The target is a cyclophilin-like domain-containing protein from Enterobacterales.

Target sequence: MKLKITINDNVLTATLNGSQASREFAGLLPLTLQLSDYAGEEKIGDLPARLSTADSPVGSAASKGDIMVFLPWGNLAIFYQAHGYVDGLIPLGRLDEPDALPLQPSSYPARFELAAAASLGSD

Starting minibinder: QKKLRWEDLSPELQELLEEIIESDLSQEELRELNRELIERYPEESKAIMRVLRIVAANPGDPEAAKRKIEEFFREAARR

Predicted structure:
């Protein structure tokens, strides 16, 4: 399942892993999040709903480009650096081109849409 | 920084993190404290993030959080 992520004039794509959590995340789309920098390793934003992780690992490590949710705080995280294993870090998918993620320190809006439904976010 | 080791953190930060590990902070308090500490200690931000995420992931169980934090630093030091 493919996503389109629009950040200002930049358009990125991502691929979801097909877990229950990733399918439920897809069900929230279209969604605009304010992404903020976190520790020089990630861009984070709050999700409006809790995801079910029954078929996910208890936790995970992350690599550059990974898209995850941190369950204790309910935030989406897009990694641009590696992160060691931690409980509660649940994989959803990854950016197709990790280097395309804007790394400016200021927060920015990011619009997430299913790739086949990119124009349906007219609400 | 190639290795992330507890011993490389300033003594002040070590003491603060130990207090946080033993504390009963809410998720909202942990999240705010994490943000504040990363801004205050930018060169140690990775260690701060790891510790507070482990604490957040083990709510109400400081002994489990402590063991997992110690294991994390032990593993990092062996590399």
């Amino acid at each position: 399942m493919k996503l389109k992520i629009t950040i200002n004039d930049n358009v990125l794509t991502a691929t979801l892993n097909g877990s229950q959590a990733s399918r439920e995340f897809a069900g929230l789309l279209p969604l605009t999040l304010q992404l903020s920098d976190y520790a020089g390793e990630e861009k984070i934003g709050d999700l409006p709903a809790r995801l079910s992780t029954a078929d996910s690992p208890v936790g995970s490590a992350a690599s550059k480009g990974d898209i995850m949710v941190f369950l204790p705080w309910g935030n989406l995280a897009i990694f641009y650096q590696a992160h060691g294993y931690v409980d509660g870090l649940i994989p959803l998918g990854r950016l197709d081109e990790p280097d395309a993620l804007p790394l400016q320190p200021s927060s920015y809006p990011a619009r997430f849409e299913l790739a086949a439904a990119a124009s349906l976010g007219s609400d | 920084q190639k290795k992330l080791r507890w011993e490389d953190l300033s003594p002040e930060l070590q003491e603060l993190l130990e207090e946080i590990i033993e504390s009963d902070l809410s998720q909202e308090e942990l999240r705010e404290l994490n943000r504040e500490l990363i801004e205050r200690y930018p060169e140690e931000s990775k260690a701060i993030m790891r510790v507070l995420r482990i604490v957040a992931a083990n709510p109400g169980d400081p002994e489990a959080a402590k063991r997992k934090i110690e294991e994390f630093f032990r593993e990092a030091a062996r590399r």

All structures and binding outcomes described here are computed predictions, not measurements.

The first round is D8E+L52F, and the binder is predicted to be much tighter than the start. In helix 3, L52 only grazes the target's W73, whereas F52 packs against it, plausibly because a broad aromatic ring reaches the indole more easily. Position 8, in a binder loop, makes no lasting contact with either side chain. The contacts point to F52, though the replacements are not tested apart. Both go into the template, the best design so far, on which each new round is built.

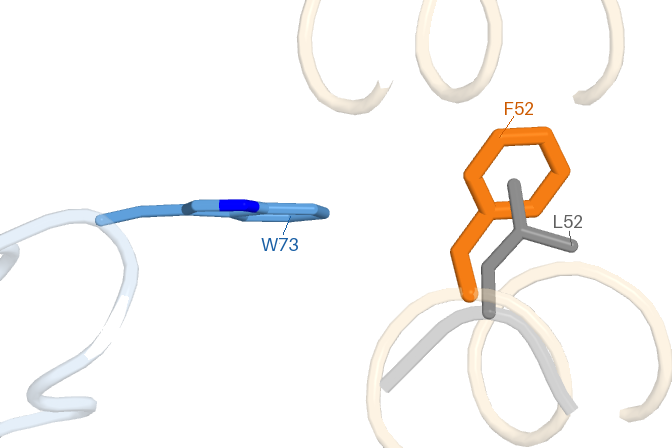
L52F beside target W73, with the old side chain in gray, the new one in orange and the target in blue. The close-ups each come from a single predicted structure, whose polar contacts are dashed; the discussion ignores those that don't recur across predictions.

Relative to the template, R53H is predicted to bind worse. From helix 3, R53 lies against target Y38, F70 and V86, hydrogen bonds to H83 and forms a salt bridge with E42. Histidine keeps the hydrogen bond and trades Y38 for W73, but it is shorter and mostly neutral, and the bridge disappears. That lost charge pair is the likely cost.

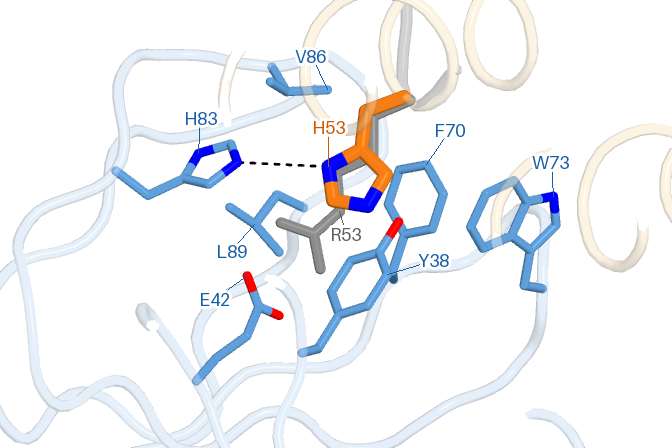
R53H among target Y38, E42, F70, W73, H83 and V86.

Next comes R50E, and predicted binding worsens sharply. The glutamate, also on helix 3, still hydrogen bonds to target H83 but no longer packs against it, and the binder's M49 loses its hold on target E41 and H83. An acid is probably unwelcome near a surface that already carries E41 and E42.

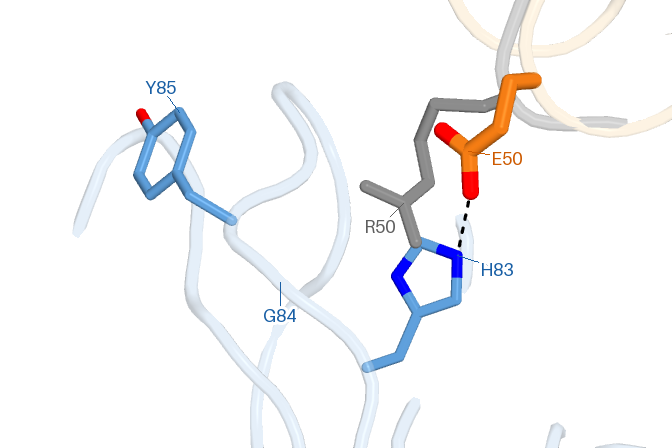
R50E beside target H83, G84 and Y85.

For N34S+R53H, the prediction is a looser binder than the template. In helix 2, serine preserves the hydrogen bond from position 34 to target Y38 but gives up the asparagine's packing on Y38 and W73. H53 again lacks the bridge to target E42. New contacts, from binder Q27 to target P72 and from binder R35 to target S36 and Y38, apparently do not compensate. Since R53H is unfavorable alone, the serine's own effect is unclear.

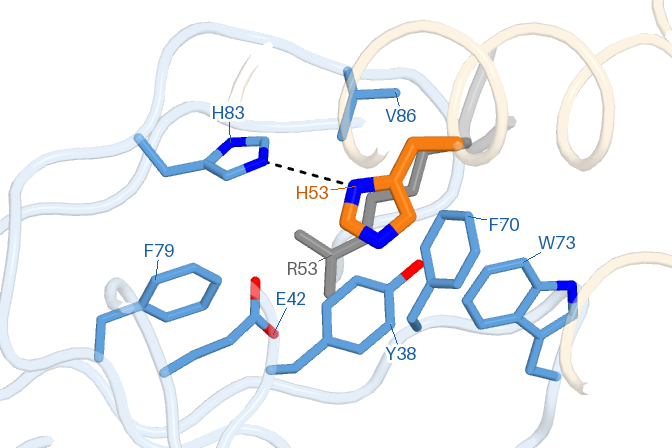
R53H with target Y38, E42, F70, W73, F79 and H83.

Compared with the template, S45R+R53H is expected to bind far worse. S45, in helix 3, rests on target A39, and arginine keeps that contact while adding a hydrogen bond to the A39 backbone. H53, however, now lacks both the bridge to target E42 and the hydrogen bond to H83. Losing both polar anchors may explain the steep drop, but this pair cannot tell us what R45 does alone.

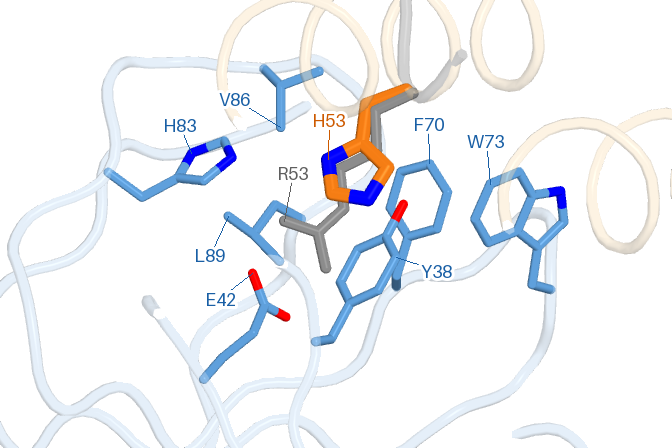
R53H surrounded by target Y38, E42, F70, W73, H83 and V86.

The next round takes up S45G, and modelled binding weakens. Without a side chain, position 45 scarcely reaches target A39, where the serine packs. Glycine also tends to destabilize helices, so the cost may reflect both lost contact and a less settled helix 3.

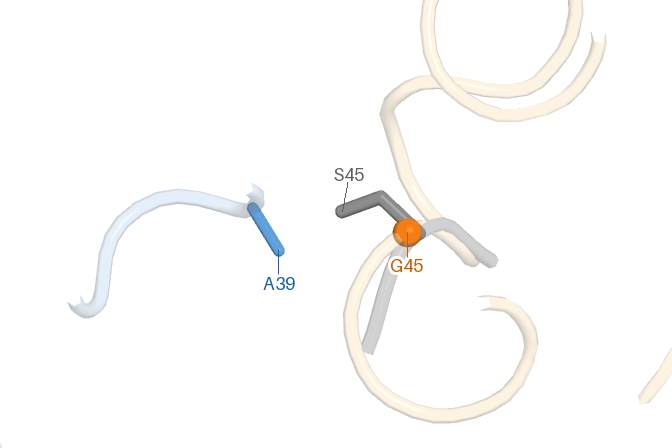
S45G next to target A39.

With R53H+N58Q, the computed outcome is a binder looser than the template. In a binder loop, N58 only brushes target D87, and glutamine, one methylene longer, hydrogen bonds to it. Against that, H53 forfeits the bridge to target E42, and the binder's Q27 stops packing on target W73. Whatever the new bond is worth, it does not appear to cover these losses.

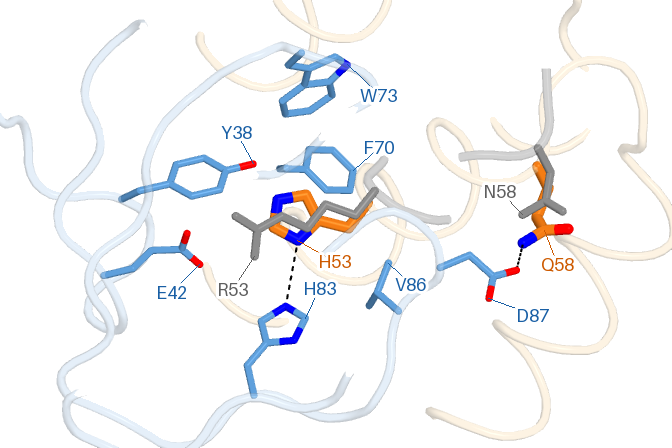
R53H+N58Q with target Y38, E42, F70, W73, H83 and D87.

Set against the template, R50T is predicted to bind about the same. Threonine gives up the arginine's hydrogen bond and packing at target H83, making only glancing contact there and at V86, and binder F52 comes off target W73. Meanwhile, binder I38 gains packing on target A39, and binder K46 a hydrogen bond to the backbone of target A82. These shifts may cancel, and they suggest that a positive charge at 50 is dispensable. The template keeps R50.

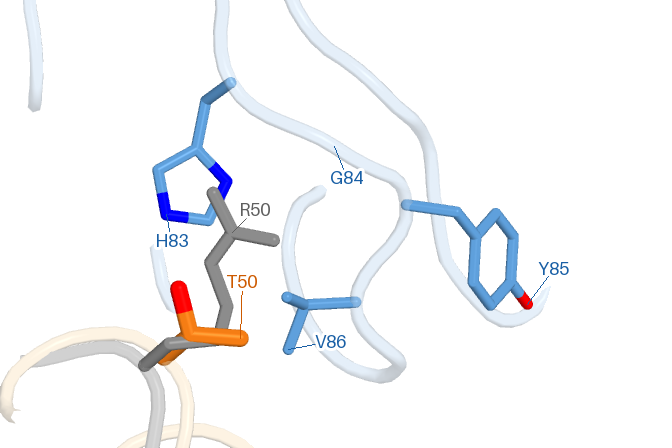
R50T near target H83, G84, Y85 and V86.

Now it is the turn of R50Y, and predicted binding improves. Where arginine engages only target H83, tyrosine lies across H83, G84 and V86 and hydrogen bonds to the G84 backbone. A flat ring with a polar tip seems well suited to this loop, where glycine leaves the main chain accessible. Binder K46 loses its packing on target E41, and binder R53 on target V86, but both keep their salt bridges. Y50 joins the template.

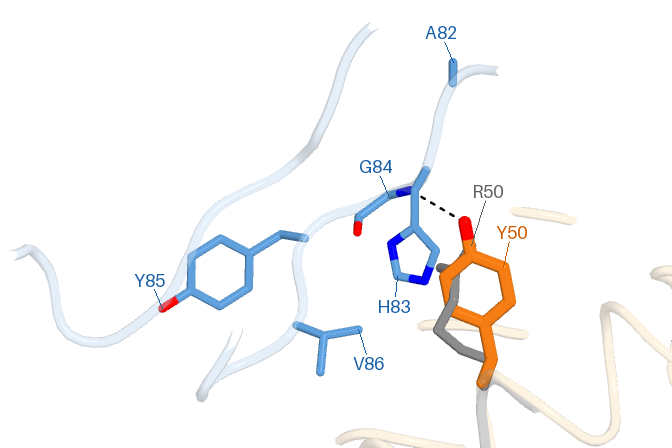
R50Y along target A82, H83, G84, Y85 and V86.

K46L+M49W gives a binder predicted to be much looser than the template. Both positions lie in helix 3. Leucine touches target E41 but cannot reproduce the lysine's salt bridge. M49 fits among target Y38, A39, E41 and H83; tryptophan retains Y38 and A39 but exchanges the others for packing and a hydrogen bond at E42. Binder Y50 gains a hydrogen bond to target H83, while binder R53 leaves target Y38. Lost charge pairing, crowding by the indole, or both could be responsible.

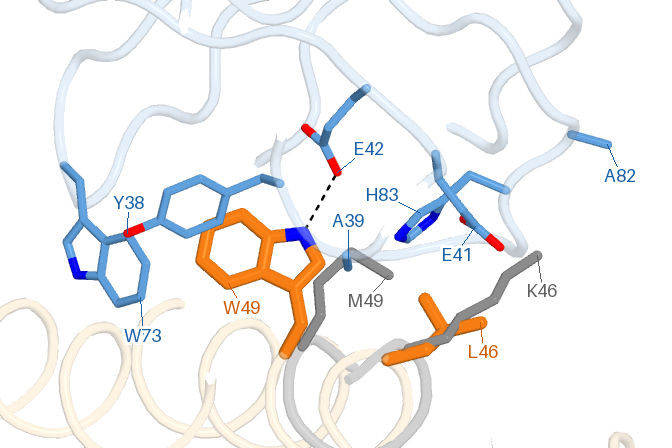
K46L+M49W with target Y38, A39, E41, E42 and H83.

Relative to the template, A56I is expected to bind far worse. Either side chain on helix 3 packs against target F70, P72 and W73, so the explanation seems to lie with the neighbors. Binder Q27 loses its hydrogen bond and packing at target W73, and binder F52 loses the same ring. Alanine probably fills the available space already, and a branched side chain disturbs the fit around it.

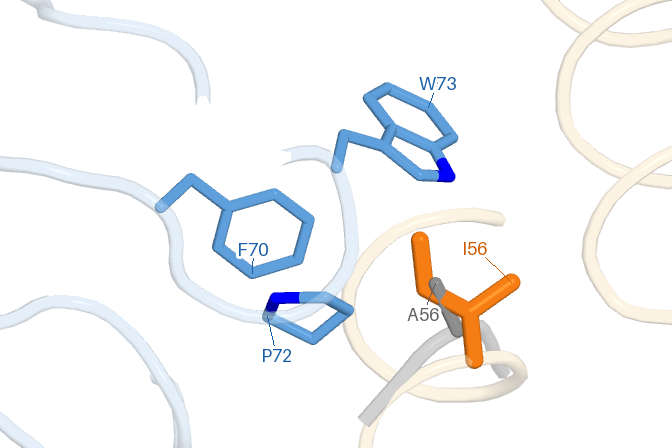
A56I against target F70, P72 and W73.

The following round concerns R31I+K46M, and computed binding declines. From helix 2, R31 forms a salt bridge with target D46, hydrogen bonds to the W73 backbone and packs on that residue. Isoleucine retains only the packing. M46 loses the bridge to target E41 and merely skims A39 and E41. Both replacements take a partner away from a target acid, a plausible cost that cannot be apportioned between them.

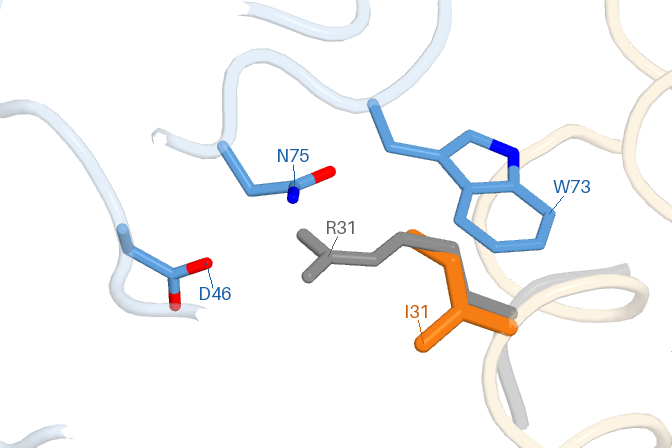
R31I beside target D46, W73 and N75.

For R31Q+I54Y, the prediction is weaker binding than the template's. Glutamine, although polar, also keeps only the packing on target W73, suggesting that position 31 needs the reach and charge of arginine. In helix 3, Y54 settles on target V86, which I54 hardly reaches, but K68 in the binder's helix 4 loses its salt bridge to target D87. The added packing seems too little to offset the lost polar contacts.

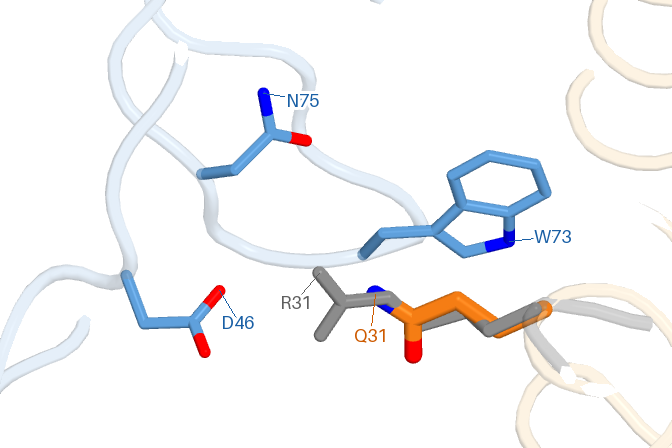
R31Q with target D46, W73 and N75.

Compared with the template, N34Q+A56E is predicted to bind far worse. The binder cannot be placed reliably on the target, so there are no new contacts to interpret. Forcing a carboxylate into the alanine's snug site against target F70, P72 and W73 is a reasonable suspect, given A56I. Lengthening N34 could also upset its hydrogen bond to target Y38.

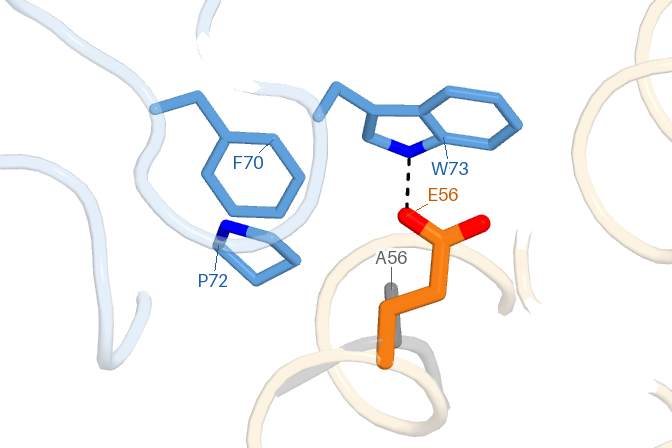
A56E with target F70, P72 and W73.

Next is S45R+N58Q, and modelled binding strengthens. R45 keeps the serine's packing on target A39 and adds a hydrogen bond to its backbone, while Q58 turns a marginal contact with target D87 into a hydrogen bond. Each longer side chain seems to reach a partner the shorter one misses, though their shares are unknown. Both appear in earlier losing pairs with R53H, which shows how a poor companion can mask a potentially useful replacement. Both enter the template.

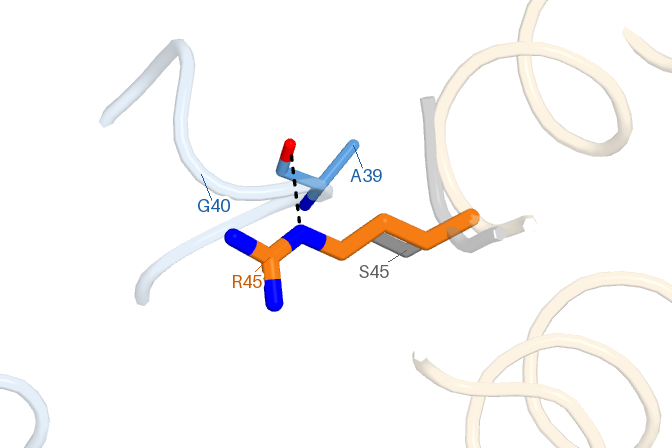
S45R beside target A39 and G40.

With Y50R, the computed outcome is a much looser binder than the template. The restored arginine packs on target H83 and forms a salt bridge with E41, but the tyrosine's coverage of G84 and V86 goes, along with its backbone hydrogen bond. Binder F52 also slips off target W73. Here a new charge pair seems a poor exchange for a ring that fits the loop.

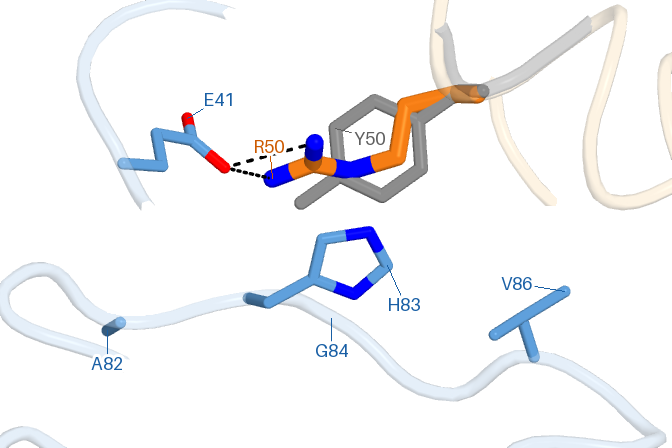
Y50R among target E41, A82, H83, G84 and V86.

Set against the present template, R53H is expected to bind worse. Histidine keeps the hydrogen bond to target H83 and packs more widely than arginine, adding W73, H83 and V86 to Y38 and F70. Yet the bridge to target E42 is absent, as in every H53 variant, and extra packing apparently cannot stand in for it.

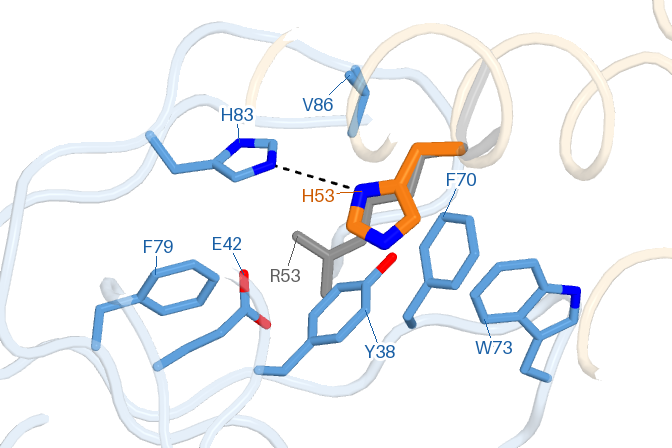
R53H amid target Y38, E42, F70, W73, H83 and V86.

Then comes M49A, and predicted binding worsens. Methionine spans target Y38, A39, E41 and H83, whereas alanine reaches only Y38. Trimming this flexible side chain probably leaves a gap in the interface, and the template keeps M49.

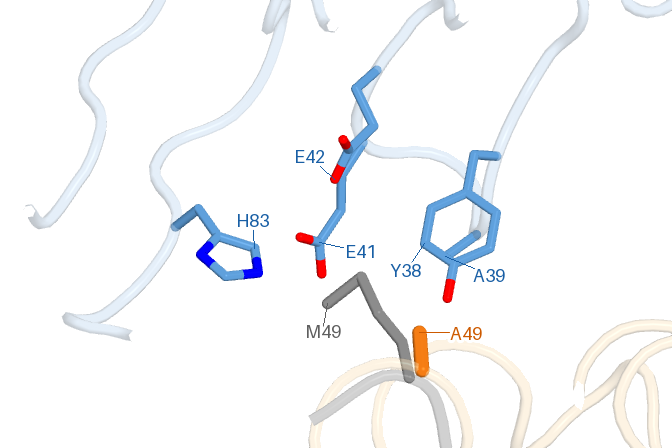
M49A with target Y38, A39, E41, E42 and H83.

The best design overall is D8E+S45R+R50Y+L52F+N58Q, predicted to bind far better than the start, with a confidently modelled interface.

Final sequence: QKKLRWEELSPELQELLEEIIESDLSQEELRELNRELIERYPEERKAIMYVFRIVAAQPGDPEAAKRKIEEFFREAARR

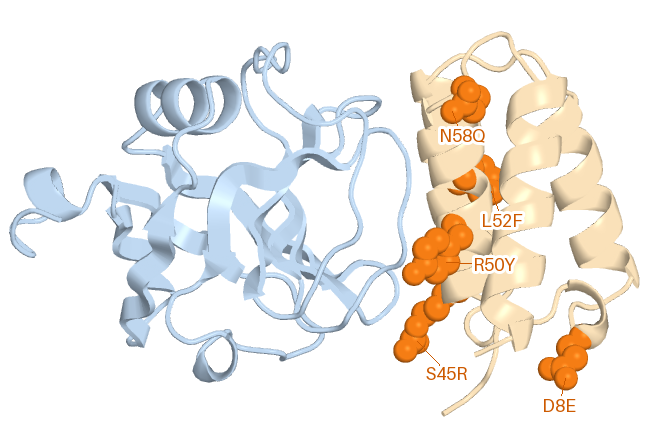
The whole final complex, with the target in pale blue, the binder in pale orange and the side chains that differ from the start as orange spheres.

The predictions favor a binder whose helices 2 and 3 pack around the target's Y38, F70 and W73 while its basic side chains meet the nearby acids. Arginine is preferred at binder position 53, paired with target E42, and probably at 31, paired with target D46. Binder K46 and K68 bridge to target E41 and D87 respectively, though neither is tested alone. Binder Q27, N34 and I38 complete the helix 2 face against target W73 and Y38.

Along the binder's helix 3, the favored side chains are a flexible methionine at 49, a tyrosine at 50 to cover the target's loop from H83 to V86, and a small alanine at 56. Phenylalanine at 52 appears to suit target W73. Long hydrogen bond donors at binder positions 45 and 58 are favored as a pair, reaching the target's A39 backbone and D87.

The predictions argue against an acid at binder position 50, bulk at 56, and cutting back the side chains at 45 or 49. They also discourage giving up the salt bridges at 31, 46 or 53, even when the variant offers new packing in return.